# A helical minibinder against adenine phosphoribosyltransferase

A tryptophan sits on a strand of adenine phosphoribosyltransferase from Deinococci, among aliphatic side chains, charged residues and a glycine-containing loop. This surface is the target for an 80-residue minibinder.

Target sequence: METYPITVGGVTRHVPLIEPLPGRRIPLVEFLGDPEFTRAAAEALRPLVPKEAEILFTTETSPIPLTHVLAEALGLPYVVARRRRRPYMEDPIIQEVQTLTLGVGEVLWLDRRFAEKLLNQRVVLVSDVVASGETMRAMEKMVLRAGGHVVARLAVFRQGTPGLAVDTVAELPVL

Starting binder: SEAERLLRFVLRFAREYLSSSSSSSSSSGADLEDLYFFVRFGLGAVLLAAIIEADGENEEAREKFAQYLEAFLEEKRRLQ

Co-folded model of the target and the binder:
């Protein structure tokens, strides 16, 4: 399998190149199962977190270890939007992630008891990769609906040109 | 078809909701946003149902349909 080298915080991983569309190859970055790479990425994000930050917000699944390590280093709580409804959810915040080319996208779910943790809080959005920025836009809407305030949008990697301002530490190519 | 049944239900519910809330004091942005999501998830489910009818083995469309239908049903419950 063809691979591409990605370096963050002095740690290098050779990740698969995948071709989700004909003629477009992208590196598939993965933090799950990789504590060393995850710690390096979280440490690279740490100086970008505003001092006034009170809570981190991320989505399932791959950004979770990154967000956990970052939250622990900062002494902050974090909440996670799910990608499927769960049986325990009561009055969740439900938010569509719009696509650029289709009339339907994906759906994010945040249970009321976790949404309540965002109320009147200064929230930092965290992701592993930002490409179009539509997931981050959906997360921002969820924070607003929960009564919180987004103070920063962070991702480890930028791919292409996101449609909103996100602070990142590295760029992924589109080959 | 199932897509046609879903569409009729979405439009009927939205009309009845707007009628029942028209006599209250000025609505907050929350009322309009609630209706927006109900209609949006319903229309998404309609589109995906049509895709599944045309290609019954499209697993991506089936997974997305489940997501949109669940969101639609949750919004319906919340609006009642």
């Amino acid at each position: 399998m063809e691979t591409y080298p990605i370096t963050v915080g002095g740690v290098t991983r050779h990740v698969p190149l995948i071709e989700p569309l004909p003629g477009r190859r992208i590196p598939l970055v993965e933090f799950l199962g990789d504590p060393e790479f995850t710690r390096a990425a979280a440490e690279a994000l740490r100086p970008l977190v505003p001092k006034e930050a009170e809570i981190l917000f991320t989505t399932e699944t791959s950004p979770i270890p990154l967000t956990h390590v970052l939250a622990e280093a900062l002494g902050l709580p974090y909440v996670v939007a799910r990608r499927r409804r769960r049986p325990y959810m009561e009055d969740p915040i439900i938010q569509e992630v719009q696509t650029l080319t289709l009339g339907v996208g994906e759906v994010l779910w945040l249970d009321r008891r976790f949404a309540e943790k965002l109320l009147n809080q200064r929230v930092v959005l965290v992701s592993d990769v930002v490409a179009s920025g539509e997931t981050m836009r959906a997360m921002e809407k969820m924070v607003l609906r929960a009564g919180g305030h987004v103070v920063a949008r962070l991702a480890v990697f930028r791919q292409g040109t996101p449609g909103l301002a996100v602070d990142t530490v590295a760029e992924l190519p589109v080959l | 078809s199932e897509a046609e049944r879903l569409l009729r239900f979405v439009l009927r519910f939205a009309r009845e909701y707007l009628s029942s809330s028209s006599s209250s004091s000025s609505s907050s942005g929350a009322d309009l946003e609630d209706l927006y999501f109900f209609v949006r998830f319903g229309l998404g489910a309609v589109l995906l149902a049509a895709i599944i009818e045309a290609d019954g083995e499209n697993e991506e469309a089936r997974e997305k349909f489940a997501q949109y239908l669940e969101a639609f049903l949750e919004e319906k419950r919340r609006l009642q």

All structures and effects described here come from computation, with nothing measured at the bench.

At the start, the binder's helix 2 sets Arg40 against target Glu96, and Phe41 against target Ile94, Glu96 and Val107. Helix 3 brings Tyr68 to the same glutamate, and Glu70, Ala71 and Glu74 to target Trp109. Each mutant is made from the best design so far, called the parent, and compared with it.

## Around target Arg145 and Ile94

What happens when Glu33Phe puts an aromatic ring on helix 2? Computed binding goes down sharply, and the parent stays. The glutamate only grazes target Arg145, yet the mutant cannot be placed reliably on the target. Losing a negative charge near that arginine may matter, though so faint a contact explains little.

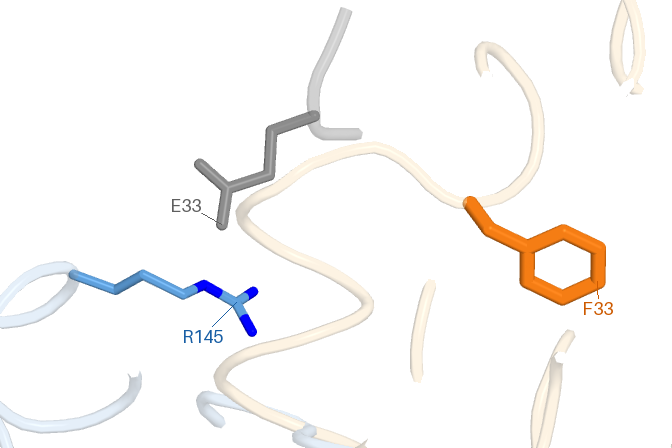
Glu33Phe is overlaid on the parent's pose near target Arg145, with the old side chain gray, the new one orange and the target blue. These views use one predicted model apiece and draw its polar contacts as dashes; the description keeps to bonds found in a majority of the models.

How does Glu75Leu, on helix 3, fare? It ranks far better and becomes the parent. Both side chains rest against target Ile94, but leucine probably suits that hydrophobic neighbor better than a carboxylate does. Binder Arg78 also loses a close approach to the like-charged target Arg145, which may help, while binder Glu74 loses contact with target Pro92.

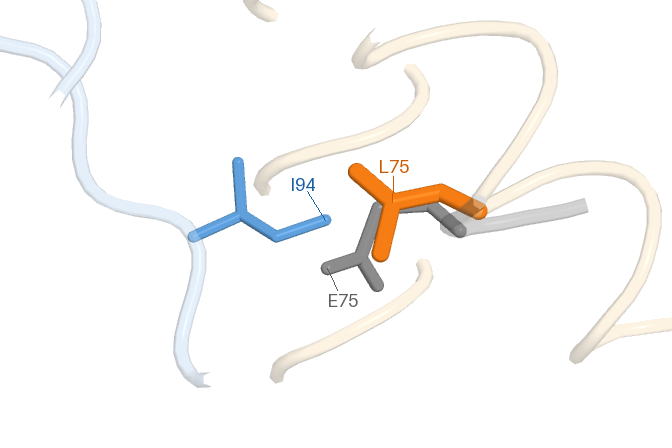
Glu75Leu is shown beside target Ile94.

Does adding a charge to helix 2 with Gly29Lys matter? Predicted binding is about the same, so the parent is kept. Neither glycine nor lysine makes lasting contact with the target.

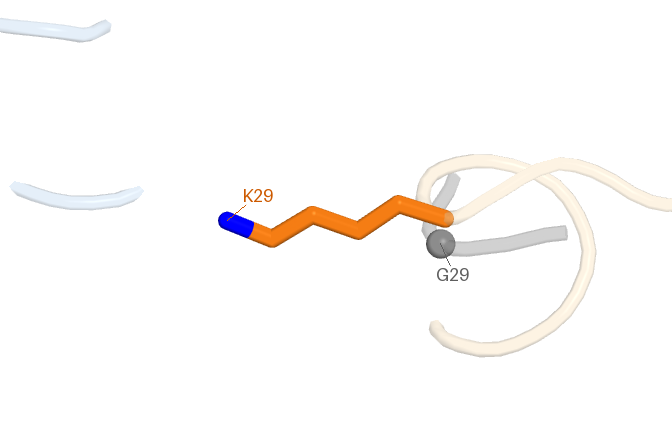
Gly29Lys is shown with no target residue near enough to draw.

And if Glu33Asp shortens an acid? The ranking hardly moves, and the change is set aside. In this parent, the glutamate lies against target Arg145 and forms a salt bridge with it. Aspartate gives up the packing but keeps the bridge, suggesting that charge counts for more than length here.

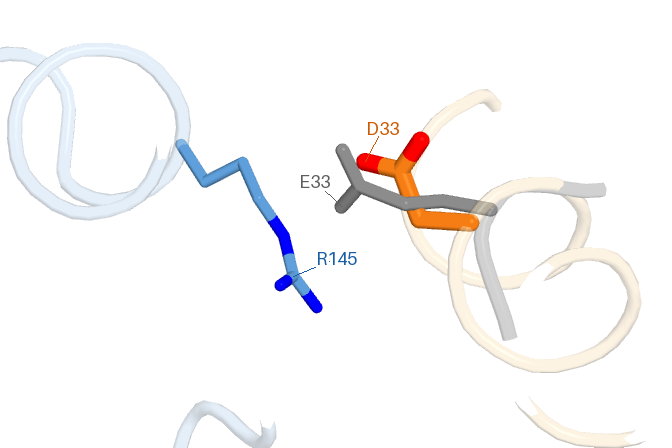
Glu33Asp is shown with target Arg145.

## Target Glu96, Asp91 and their surroundings

What comes of Arg40Leu/Gly44Val/Lys64Glu? The predicted effect is strongly negative, and the parent stands. In the parent, Arg40 pairs with target Glu96, Gly44 brushes target Val104, and Lys64 lies on that valine while hydrogen-bonding to the backbone of target Gly105. The mutant has no dependable binding arrangement. Lost polar contacts or crowding by the new valine could be responsible, but the changes cannot be separated.

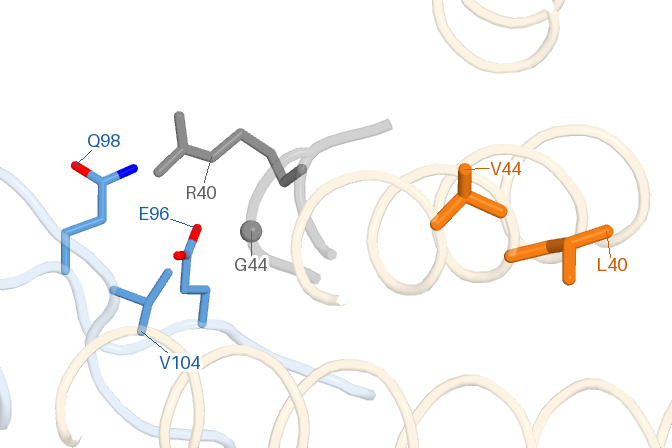
Arg40Leu and Gly44Val are overlaid on the parent's pose with target Glu96, Gln98 and Val104.

What about Ser27Met/Gly29Lys/Ala30Arg, where a binder loop enters helix 2? Computed binding goes up, and all three changes are carried forward. Positions 27 and 29 make no persistent target contact before or after. Arg30, however, reaches target Asp91 to form a salt bridge that alanine cannot, although it also nears the positive target Arg112. That bridge is a plausible contributor, but Ala30Arg is not tested alone.

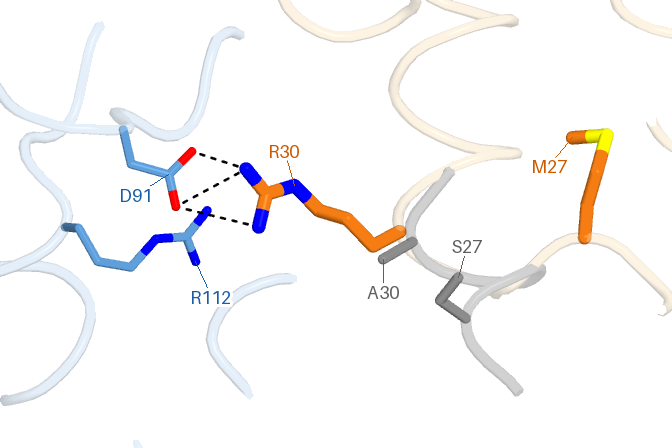
Ala30Arg and Ser27Met are shown with target Asp91 and Arg112.

## The strands around target Trp109

Where does Leu48Ser/Tyr68Val/Glu74Tyr land? It ranks far worse and is dropped. The parent's Tyr68 lies across target Glu96 and Val104 through Val107, hydrogen-bonding to Glu96 and the Gly105 backbone. Valine scarcely reaches this surface, and Ser48 nearly loses leucine's contact with target Val104. Tyr74 spreads over target Arg85, Pro92, Ile94 and Trp109 but forfeits the salt bridge to Arg85. The new packing apparently cannot repay the combined losses.

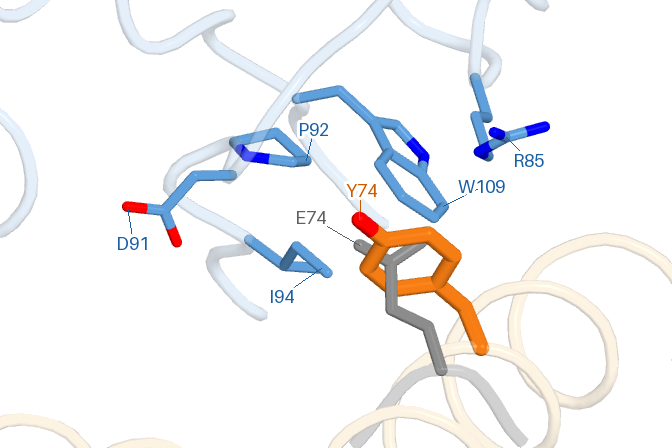
Glu74Tyr is shown among target Arg85, Asp91, Pro92, Ile94 and Trp109.

What does Ala71Lys do on its own? Predicted binding is much weaker, so alanine stays. Its methyl group sits against target Trp109, whereas the lysine mutant yields no trustworthy placement. A long, charged side chain probably fits poorly where the helix runs so close to the indole ring.

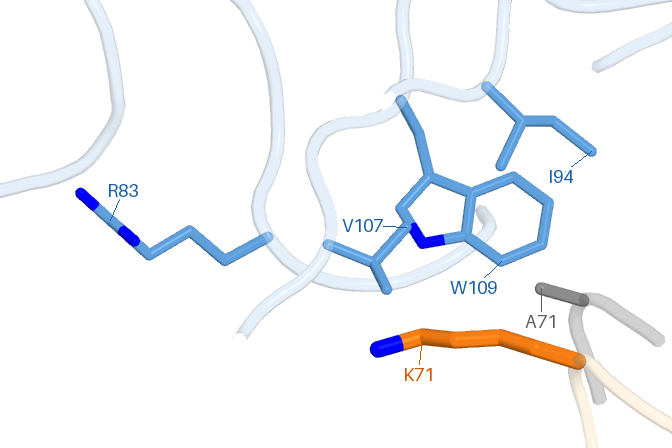
Ala71Lys is shown with target Arg83, Ile94, Val107 and Trp109.

## The target loop from Thr101 to Gly105

How does the design respond to Ser26Gly/Glu33Asp/Leu47Lys? The predicted effect is positive, making this mutant the parent. Position 26 still has no lasting target contact, and Asp33 keeps the bridge to target Arg145. Lys47 preserves leucine's packing against target Gly103 and Val104 and adds a hydrogen bond to the Gly103 backbone. Lysine can do both because its hydrocarbon stem ends in an amino group.

Elsewhere, binder Phe37 gains contact with target Glu96, binder Leu48 meets target Leu102, and binder Glu60 hydrogen-bonds to target Thr101. A better fit along the loop may explain the gain, though no single change can claim it.

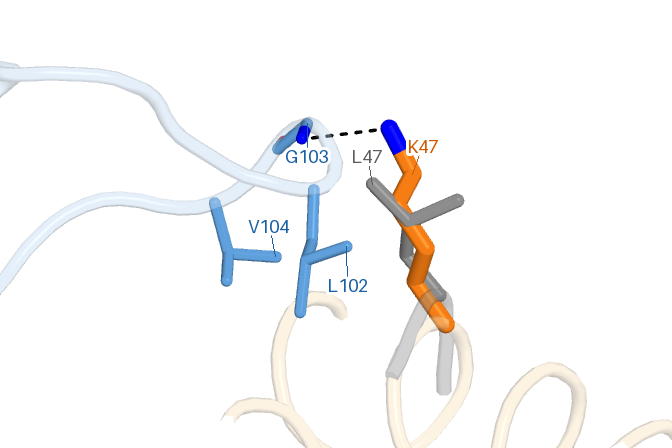
Leu47Lys is shown beside target Leu102, Gly103 and Val104.

What if Lys47Gln/Glu60Leu/Lys64Asn makes these loop-facing side chains neutral? Computed binding goes down steeply, leaving the parent in place. Besides the bonds from Lys47 and Glu60, the parent has Lys64 hydrogen-bonding to the side chain of target Thr101 and the backbone of Thr101, Val104 and Gly105. The mutant's position is too uncertain to read contacts from, but its replacements may lack the reach or chemistry to sustain this network.

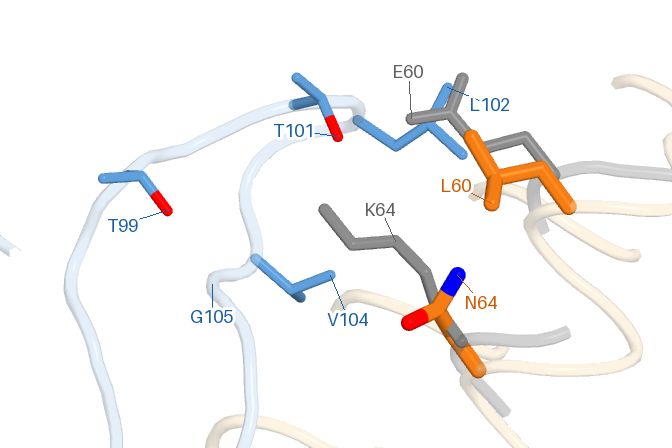
Lys64Asn and Glu60Leu are overlaid on the parent's pose with target Thr99, Thr101, Leu102, Val104 and Gly105.

Which way does Arg30Lys/Leu48Ala/Lys64Asp move the design? It ranks far worse and is not kept. Lys30 still pairs with target Asp91, but Ala48 loses leucine's hold on target Leu102 and Val104. Asp64 touches Val104 without lysine's hydrogen bonds, as expected of a carboxylate, which cannot donate them. Binder Glu60 also lets go of the loop, so the damage probably centers there.

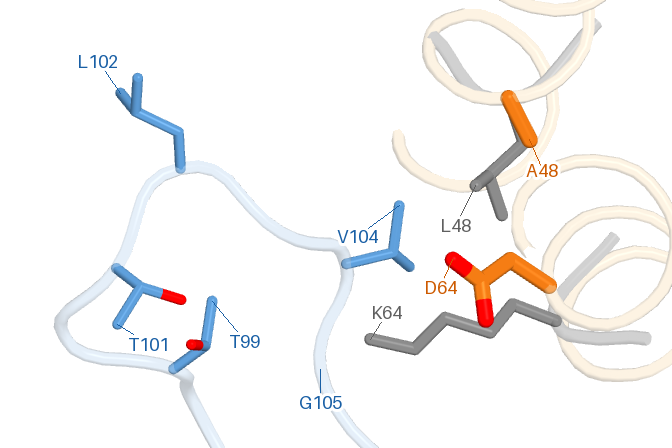
Lys64Asp and Leu48Ala are shown with target Thr99, Thr101, Leu102, Val104 and Gly105.

## Across the site, from target Arg85 to Leu102

What follows from Ala61Glu/Gln67Phe/Glu74Tyr? Predicted binding is weaker, and the parent remains. Glu61 loses alanine's faint touch on target Leu102, while Phe67 settles against target Arg84, which glutamine only skims. Tyr74 again trades the salt bridge with target Arg85 for broader packing, and binder Lys47 and Leu48 lose some loop contacts. The added aromatic surface seems not to compensate.

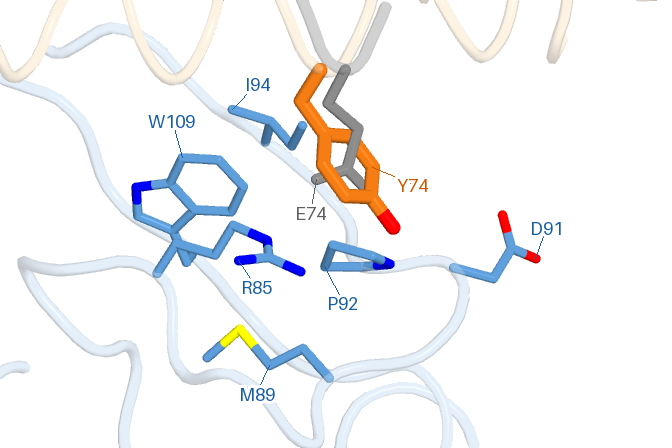
Glu74Tyr is shown with target Arg85, Met89, Asp91, Pro92, Ile94 and Trp109.

How does Arg30Ala/Asp33Glu/Lys47Ala compare? The predicted effect is large and negative, so none of it carries forward. Glu33 maintains the bridge to target Arg145, but Ala30 loses the one to target Asp91, and Ala47 no longer engages target Gly103 or Val104. Since the two acids at 33 rank alike in an earlier parent, the alanines are the likelier cause.

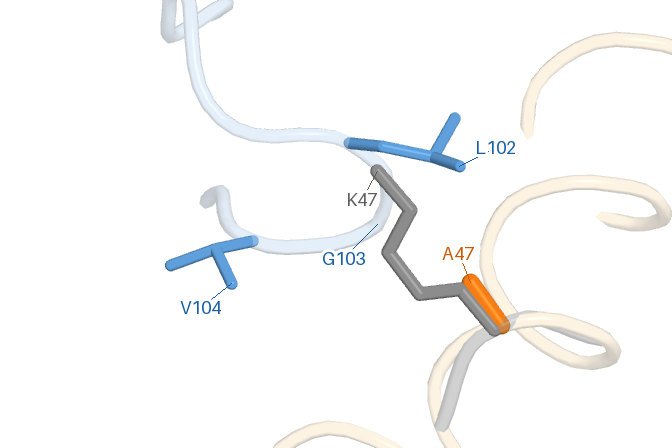
Lys47Ala is shown near target Leu102, Gly103 and Val104.

What is the effect of Leu48Ser/Ala61Lys/Glu74Asp? Computed binding goes down a long way, and the parent is retained. Ser48 keeps only a trace of leucine's loop contact, and Lys61 finds no stable partner. Asp74 still bridges to target Arg85. New salt bridges appear elsewhere, but binder Asp33 loses its own, and binder Phe37 and Phe41 shed some packing. Reduced hydrophobic contact may be part of the cost.

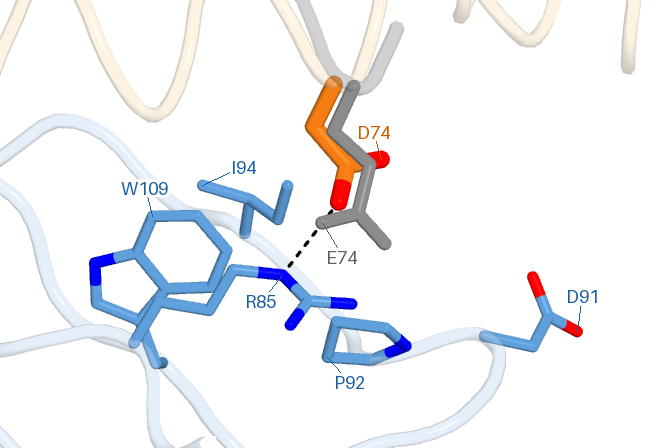
Glu74Asp is shown among target Arg85, Asp91, Pro92, Ile94 and Trp109.

And Phe37Trp/Tyr68Pro/Ala71Lys? This mutant ranks far worse and is discarded. No reliable complex emerges to compare with the parent, where Phe37 lies on target Gln95, Glu96 and Arg145. Proline removes Tyr68's ring and hydroxyl and may distort helix 3, while Ala71Lys is already damaging alone. Little can therefore be learned about tryptophan at 37.

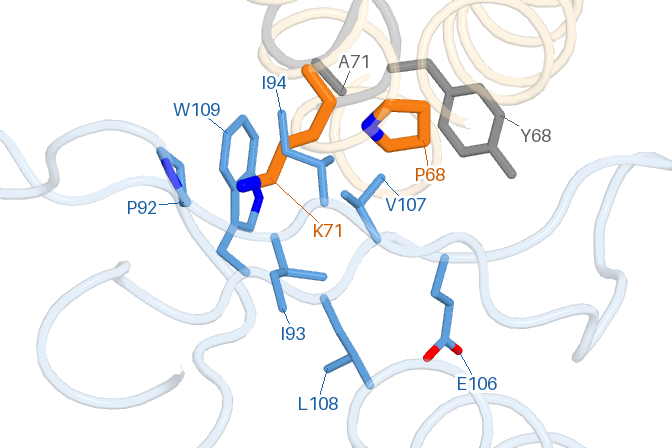
Tyr68Pro and Ala71Lys are overlaid on the parent's pose with target residues including Ile94, Glu106, Val107 and Trp109.

What does Glu60Pro/Gln67Met/Ala71Met bring? Predicted binding is far weaker, and the parent holds. The changes replace Glu60's bond to target Thr101, Gln67's marginal contacts and Ala71's fit against target Trp109, and the mutant cannot be positioned with confidence. Proline may disturb the helix, and methionine may crowd position 71, as lysine seems to.

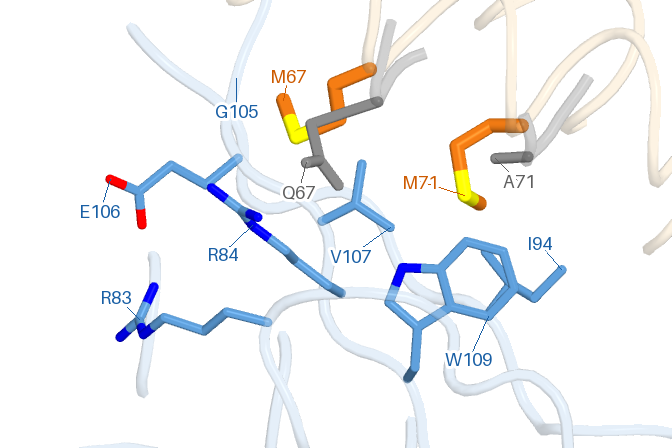
Ala71Met and Gln67Met are shown with target residues including Arg83, Arg84, Ile94, Val107 and Trp109.

## The whole interface

The best design carries Ser26Gly/Ser27Met/Gly29Lys/Ala30Arg/Glu33Asp/Leu47Lys/Glu75Leu. It ranks far better than the start, and its interface is predicted with confidence.

Its sequence: SEAERLLRFVLRFAREYLSSSSSSSGMSKRDLDDLYFFVRFGLGAVKLAAIIEADGENEEAREKFAQYLEAFLELKRRLQ

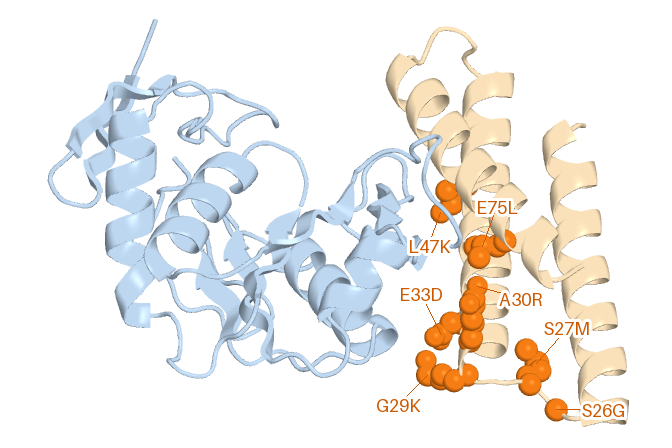
The whole complex is shown with the target pale blue, the binder pale orange and side chains that differ from the start as orange spheres.

So what does this target want? Over its strands, the predictions favor hydrophobic and aromatic side chains: binder Leu75 on target Ile94, the one gain traced to a single change, and binder Phe37, Phe41 and Tyr68 around target Glu96, with a small Ala71 against target Trp109. Along the target's loop, they favor long hydrogen-bond donors at binder positions 47 and 64, a leucine at 48 and an acceptor at 60, though this evidence comes from combined changes.

The favored design also matches charges, pairing binder Arg30 and Arg78 with target Asp91, binder Arg40 with target Glu96, binder Glu74 with target Arg85, and an acid at binder position 33 with target Arg145. The predictions argue against phenylalanine at 33 and a long side chain at 71. Less directly, they discourage prolines in helix 3, shorter side chains at 47, 48, 64 or 68, and trading the salt bridge at 74 for aromatic bulk.